# Tuning an antibody Fv against a RelE/ParE family toxin

The target is a RelE/ParE family toxin from a type II toxin-antitoxin system in Gemmataceae, and the sequence may cover just one domain. The site spans helix, strand and loop, mixing aromatic side chains with positively charged ones.

Target sequence: MSYAVVWAPTAERQLAAVWTAAADRAAVTAASAWLDKRLASDPLRFGRPIDSSVHRSGSFDGLGVEFEVIEDDKRVIVHGVFTVP

Starting Fv: VH: QVQLQESGAEVMKPGASVKISCKATGYTFTDYFMEWMKQRPGGGLEYIGEIDPESGLSYYNEKFKGKATFTADTSSNTAYMQLSSLTSEDSAVYYCARTDGDDDYWGQGTTLTVSS VL: DIELTQSPATLSVTPGDSVSLSCRASQSVFNSLHWYQQKSHEPPRLLIKYASKRESGIPSRFSGSGSGTDFTLSINSVETEDFGMYFCGQMLEWPATFGGGTKLEIK

Predicted complex (target, then binder):
Amino acid sequence: MSYAVVWAPTAERQLAAVWTAAADRAAVTAASAWLDKRLASDPLRFGRPIDSSVHRSGSFDGLGVEFEVIEDDKRVIVHGVFTVP
Amino acid sequence: QVQLQESGAEVMKPGASVKISCKATGYTFTDYFMEWMKQRPGGGLEYIGEIDPESGLSYYNEKFKGKATFTADTSSNTAYMQLSSLTSEDSAVYYCARTDGDDDYWGQGTTLTVSS
Amino acid sequence: DIELTQSPATLSVTPGDSVSLSCRASQSVFNSLHWYQQKSHEPPRLLIKYASKRESGIPSRFSGSGSGTDFTLSINSVETEDFGMYFCGQMLEWPATFGGGTKLEIK
């Protein structure tokens, strides 16, 4: 069963800023698409726990996300976006 | 029920290319990545990469960039992997797979033999 | 990439013996370590997820333990159907990686 992935307004602004500043914008788009689909299909296998098994951080291709898994609602909330060297 | 059916075994010459298919049934094809694995005789599994059938975007393990190319046909629910410039190092069993947090689903494997 | 090192490469045992298979990760994977069984001419089958959680339909003689970098798969009283290859795998970080495997064979 897939999860509904919601990017919070702060995370959307952060993603836009990363995209705007990127040397390779297509790569940022592809990485964000990967993250969105991975979080929709298997969010608990991805990334590492921050302070609980459902508040997690992970990255793909230089793009990082902080997210929360709400199992009862089959929902993932992306709270933050950042770059990873 | 979920099924992944791969194409049949292949015997190829070095330098050739081969295209392996993986037909998916029993679930919404575009909802999940389709993943590809390599297993050499007596060896462990290597992750080649994956394709998102919805967007058509492919993501490759760095080790296999330039070797593997993925495509997907949403009208036939079939994923494909092409391996180029074959060498004896490409002789292996290749699996397609769809995984999630509950269960893994694997194709039956496609044996590729590359010999002169 | 996270390397997974399995030991021993081969275990030769008699049915009824109990065994432990080891998997060591090159960096912490927390509990995100999974165990697979592969019988001859078959694809891998997921046995244990998240270090210790048995998949549905897996007999209770299989158990997993460990966290961080050191993980163990235990088989209590091996049955003839258990012979084959066992792999550990991680999907915590891209790309997913697997151990080299432990072959469980009849003595």

Numbering runs sequentially along each chain. Antibody residues carry a VH or VL label, and unlabelled residues belong to the toxin. All structures and binding effects here are computed, not measured in a laboratory.

At the outset, VH covers W34, K37 and R38, while VL lies mainly along the loop from R45 to P49. Each mutant is built on, and compared with, the best design so far, called the template.

## VH G101A

Is binding to the toxin diminished in the VH G101A mutant?

Prediction: No, it is enhanced, and this mutant becomes the template.

Glycine and alanine both hydrogen-bond to D42 through the backbone at this CDR-H3 position. The pose shifts, however: VH E35 gains a salt bridge to R45, VH E50 settles against R38 and VH L57 meets W34. In exchange, VH Y32 leaves S41, and the hydrogen bonds from VH E50 to W34 and VH Y59 to A30 disappear. Alanine, being less flexible, may steady the loop in a useful shape.

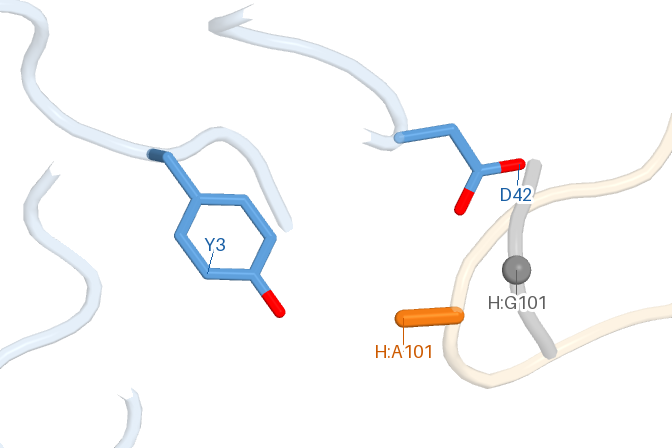
VH G101A beside Y3 and D42, with the old side chain gray, the new one orange and toxin residues blue. Only one of the repeated predictions is pictured each time, with dashes for its possible hydrogen bonds; the text goes by what most predictions agree on, which may be fewer bonds.

## VH T99I

If VH T99I were the only difference from the template, would binding remain the same?

Prediction: No, it would increase. The substitution is carried forward.

In CDR-H3, threonine's hydrogen bond to R45 gives way to isoleucine packing against the same residue, and VH E35 adds a salt bridge to R38. Arginine has a hydrocarbon stem beneath its charged tip, which plausibly suits a nonpolar neighbor.

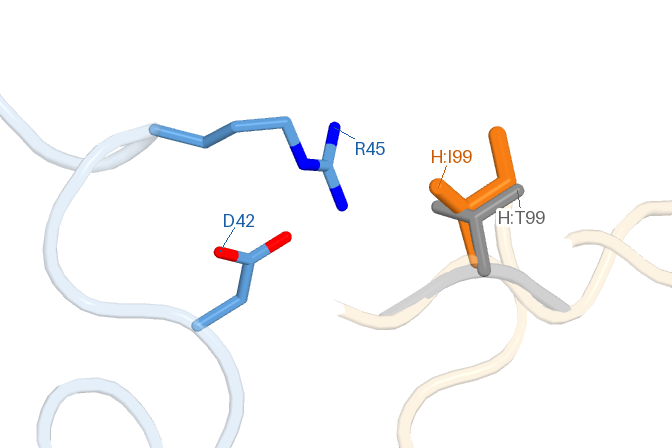
VH T99I with the toxin's D42 and R45.

## VH Y59F

What is the binding outcome of VH Y59F?

Prediction: Impaired binding, so the template keeps its tyrosine.

Without its hydroxyl, this CDR-H2 ring still rests on W34 and F60 and also reaches A30. But the pose moves. VH E35 loses its salt bridge to R45, and the packing of VH E50 on R38 and VH L57 on W34 goes too. New contacts with M1 and a restored hydrogen bond from VH E50 to W34 apparently fail to compensate.

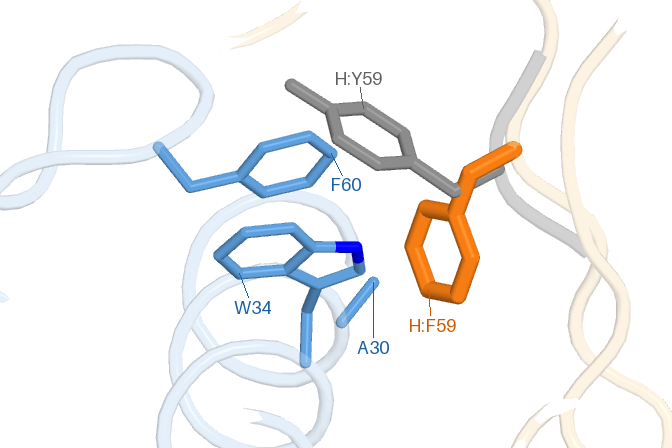
VH Y59F with A30, W34 and F60, the old binder overlaid on the new pose.

## VH E50W

Relative to the template, would VH E50W be expected to raise or lower binding?

Prediction: Lower it, most likely, and by a wide margin. The glutamate stays.

This CDR-H2 glutamate lies against R38 and forms a salt bridge with it. Tryptophan removes the charge and adds considerable bulk, either of which could be costly. The mutant cannot be placed reliably on the toxin, so its contacts are unknown.

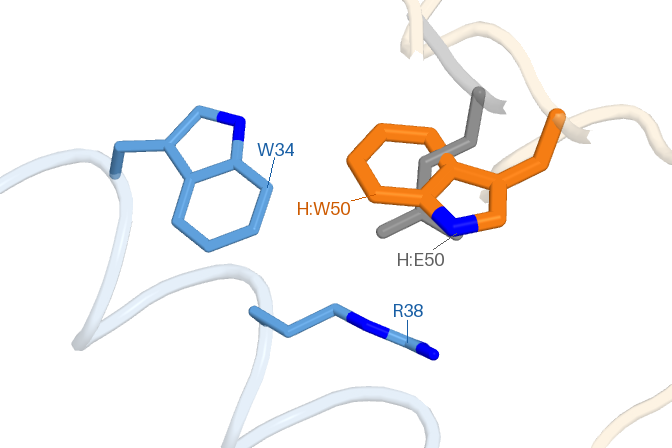
VH E50W with the toxin's W34 and R38.

## VH S58P

Is it true that VH S58P would impair recognition of the toxin?

Prediction: True, recognition would be impaired. The substitution is dropped.

Serine only grazes F60, and proline makes no lasting contact. The pose shifts, sacrificing the same contacts with R45, R38 and W34 as in VH Y59F, although others form with M1, A30 and W34. Proline's constrained backbone may reshape CDR-H2 and displace its neighbors.

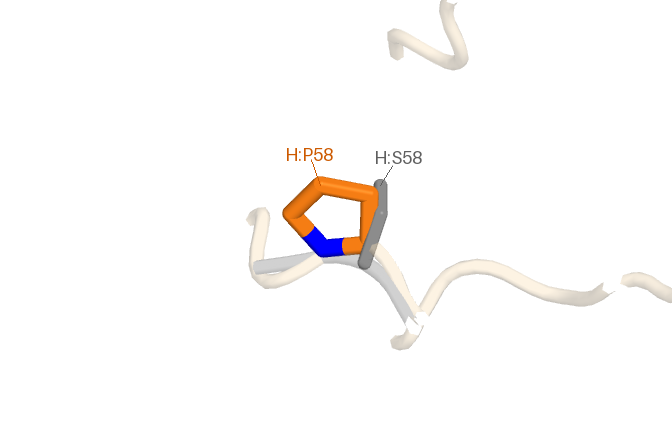
VH S58P, the old binder overlaid on the new pose, with no toxin residue near enough to draw.

## VL W94D

Plainly put, does VL W94D help or harm binding?

Prediction: It helps, and the mutant becomes the template.

This CDR-L3 tryptophan touches W34 and F60 in the starting design, but by now contributes only a backbone-to-backbone hydrogen bond with G47. Aspartate keeps that bond and also nestles against G47. Elsewhere, VH F33 reaches S41, and the backbones of VH L57 and VH A101 hydrogen-bond to W34 and S41 respectively, while VH E35 loses its bridge to R38. A smaller, acidic residue may sit more easily beside this arginine-rich loop, though it forms no salt bridge itself.

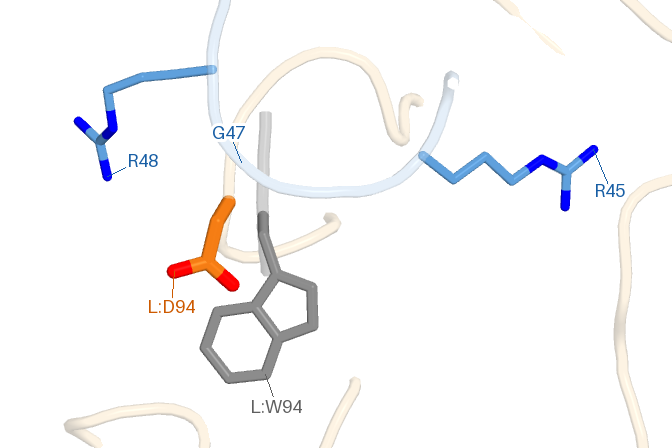
VL W94D with the toxin's R45, G47 and R48.

## VL R54L

Is binding diminished in the VL R54L mutant?

Prediction: No, it is about the same, and the template stands.

Neither arginine nor leucine holds a contact with the toxin from this CDR-L2 position, which probably explains why losing the charge matters little.

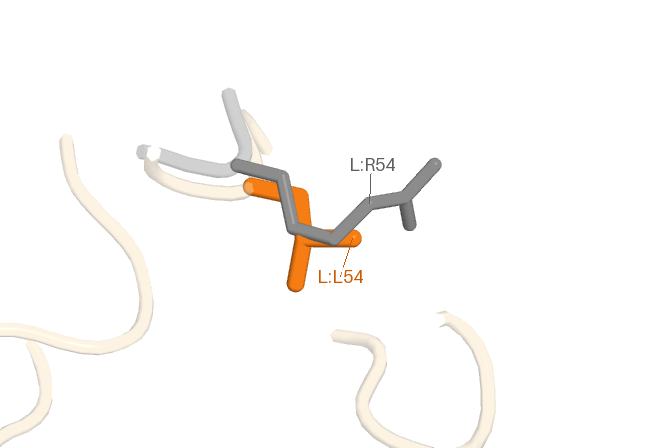
VL R54L, with no toxin residue close enough to show.

## VL A96P

With VL A96P as the only change, would binding remain the same?

Prediction: Yes, more or less. The alanine is retained.

Alanine has no stable contact here, and proline merely brushes R45. CDR-L3 seems to accommodate the rigid ring without profiting from it.

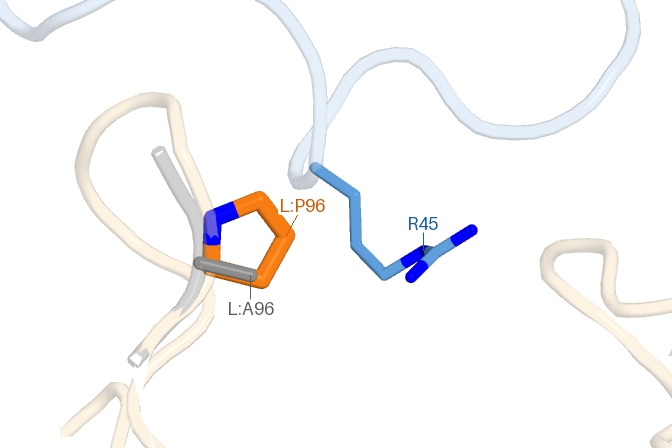
VL A96P with the toxin's R45.

## VL L33V

How does binding fare with VL L33V?

Prediction: Essentially unchanged binding, so the template stays.

Neither leucine nor the shorter valine engages the toxin from this spot in CDR-L1. VL Y50 loses touch with L44, at no evident cost.

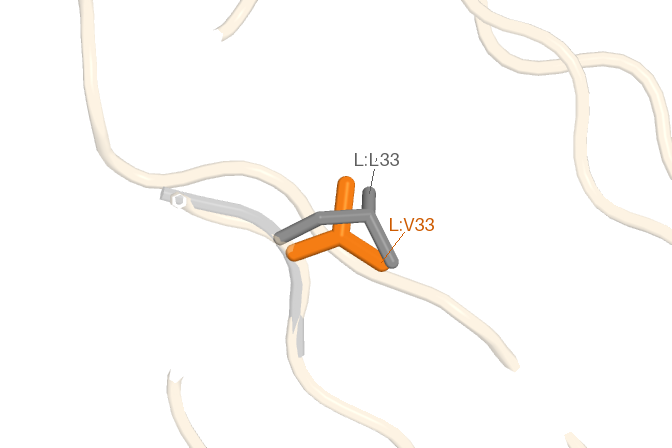
VL L33V, with no toxin residue within drawing range.

## VL N31S

Should VL N31S raise or lower binding relative to the template?

Prediction: Neither; binding would likely be unchanged. It is not adopted.

Both small polar residues lack a steady toxin partner at this CDR-L1 position. VH E50 stops packing against R38 but keeps its salt bridge, hinting that the charge pairing matters more.

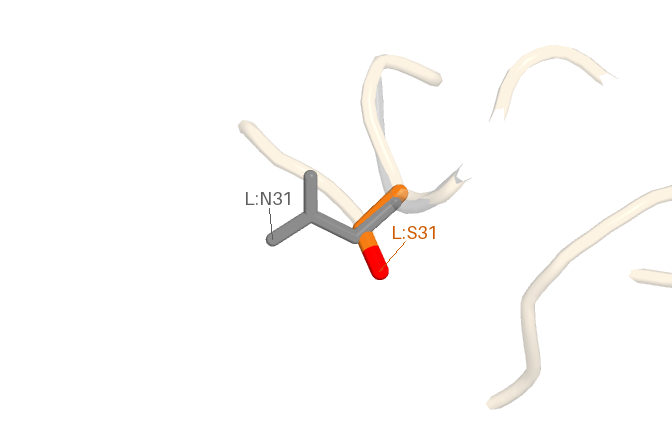
VL N31S, with no toxin residue near enough to appear.

## VL M91F

Would it be true to say that VL M91F impairs recognition?

Prediction: Not true; recognition stays steady. The template keeps methionine.

Phenylalanine takes over methionine's packing against R45, suggesting that either nonpolar surface serves at this CDR-L3 position. The salt bridge from VL E93 to R48 is lost, with little net effect.

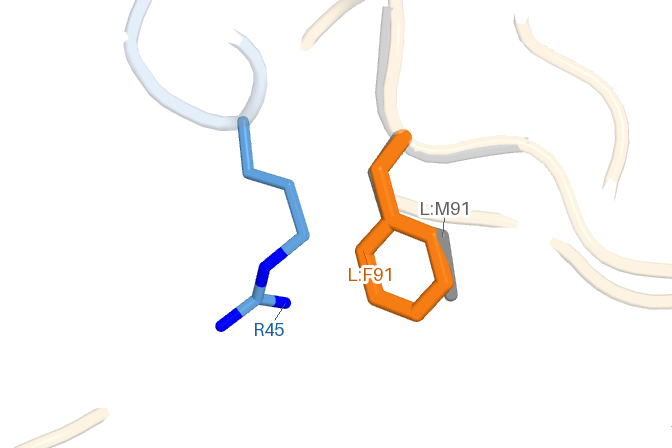
VL M91F with the toxin's R45.

## VL F30S

Does VL F30S help binding or harm it?

Prediction: Neither, really, and the template is unchanged.

The CDR-L1 phenylalanine lies across P49, S52 and S53, whereas serine just skims S53. The ring's packing against this partly polar stretch appears to be worth little.

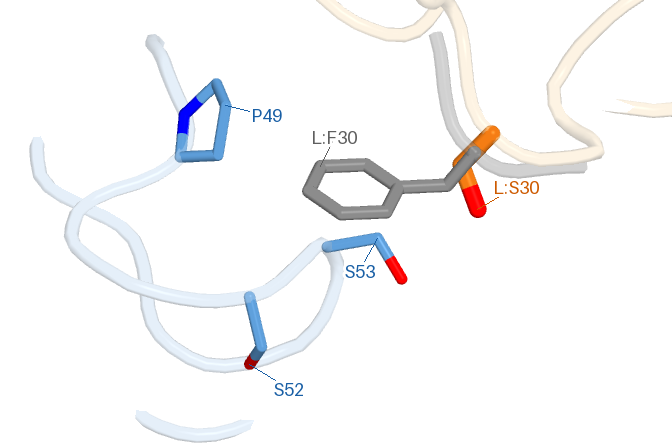
VL F30S with the toxin's P49, S52 and S53.

## VL H34D

Does the VL H34D mutant show diminished binding?

Prediction: Yes, diminished. The histidine stays.

Although this CDR-L1 histidine touches R45 in the starting design, it has no persistent toxin contact in the template, and aspartate makes none either. The contacts do not explain the decline.

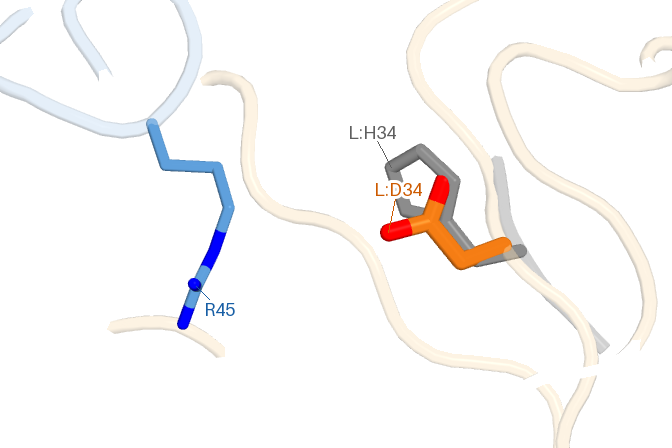
VL H34D with the toxin's R45.

## VH T30M

If only VH T30M were changed, would binding stay the same?

Prediction: Yes, about the same. The substitution is not carried forward.

This CDR-H1 position hydrogen-bonds to K37 through its backbone, which methionine does just as threonine does. The side chain therefore seems to have little say.

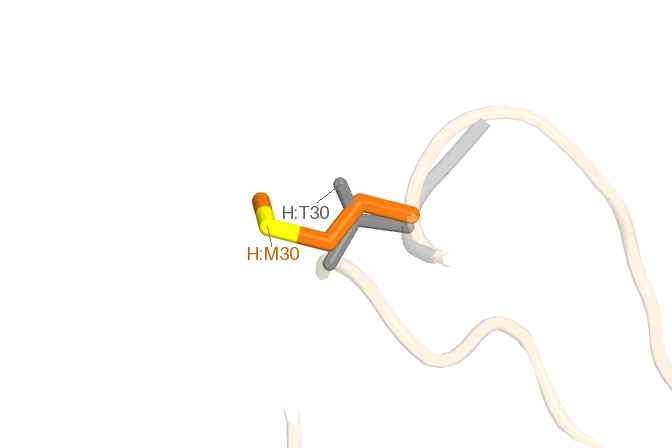
VH T30M, with no toxin residue drawn.

## VH F33Y

How would you characterise binding after VH F33Y?

Prediction: Severely impaired binding. The template keeps phenylalanine.

This CDR-H1 ring sits among W34, K37, R38 and S41. Tyrosine still contacts the first three and adds hydrogen bonds to the backbone of W34 and R38, but loses S41. Those changes alone hardly explain so large a drop. Perhaps the hydroxyl crowds a snug site, or shedding its water costs more than the new bonds repay.

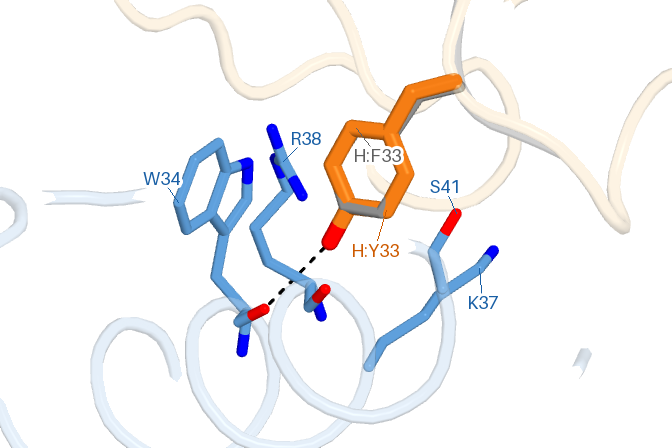
VH F33Y with the toxin's W34, K37, R38 and S41.

## VH D100R

Compared with the template, is VH D100R expected to raise or lower binding?

Prediction: Lower it, most likely, so the aspartate remains.

Both residues make only glancing contacts, aspartate with S41 and D42, arginine with D42 and R45. Next door, however, VH A101 loses its packing against Y3 and D42 and its backbone hydrogen bond with S41. A long, positive side chain near R45 may push CDR-H3 out of place.

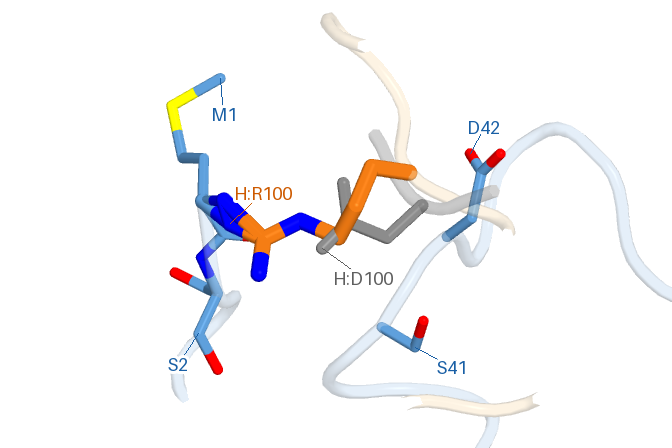
VH D100R with the toxin's M1, S2, S41 and D42.

## VH S58G

VH S58G would impair recognition of the toxin: true?

Prediction: Not true; recognition holds steady, and the template stands.

Glycine, like serine, only brushes F60. VH Y59 picks up F46, while VL Y50 lets go of L44. The serine side chain looks dispensable, which supports the idea that proline's penalty here comes from its constrained ring.

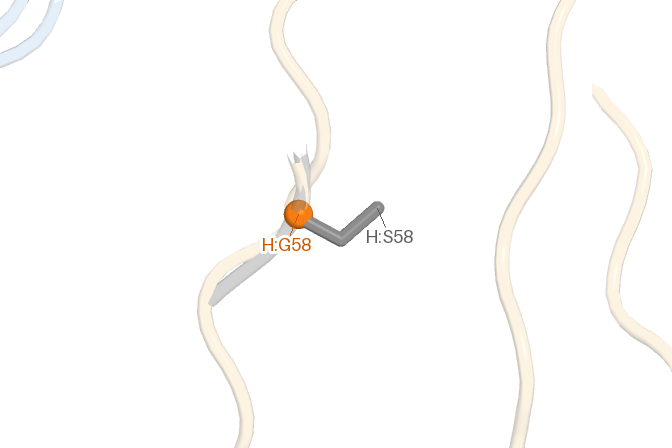
VH S58G, with no toxin residue close enough to draw.

## The final design: VH G101A, VH T99I and VL W94D

The best design carries these three substitutions. It is predicted to bind far better than the starting Fv, and its interface is modelled with confidence.

Final Fv: VH: QVQLQESGAEVMKPGASVKISCKATGYTFTDYFMEWMKQRPGGGLEYIGEIDPESGLSYYNEKFKGKATFTADTSSNTAYMQLSSLTSEDSAVYYCARIDADDDYWGQGTTLTVSS VL: DIELTQSPATLSVTPGDSVSLSCRASQSVFNSLHWYQQKSHEPPRLLIKYASKRESGIPSRFSGSGSGTDFTLSINSVETEDFGMYFCGQMLEDPATFGGGTKLEIK

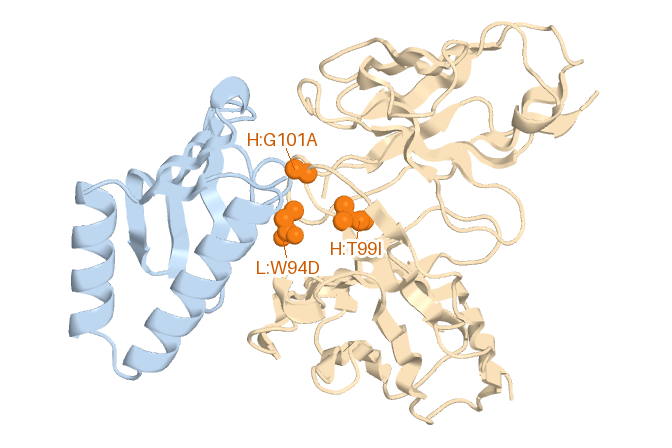
The whole final complex, with the toxin pale blue, the Fv pale orange and the side chains from VH G101A, VH T99I and VL W94D as orange spheres.

## What this toxin wants from a binder

Around the helix bearing W34, K37 and R38, the predictions favor a plain phenylalanine at VH 33 alongside acidic partners: VH E50 for R38 and, though untested by substitution, VH D52 and VH E54 for K37. VH L57 and VH Y59 cover W34 and F60, with tyrosine preferred over phenylalanine at the latter position.

Along the stretch from S41 to G47, they favor alanine over glycine at VH 101, isoleucine over threonine at VH 99, and aspartate over tryptophan at VL 94. Either methionine or phenylalanine at VL 91 can lie against R45, while the ring at VL 30 appears optional.

The changes to avoid most, by these predictions, are tryptophan at VH 50 and tyrosine at VH 33. Proline at VH 58, arginine at VH 100 and aspartate at VL 34 are also disfavored. Even against this positively charged site, an added acid is expected to help only where its surroundings suit it.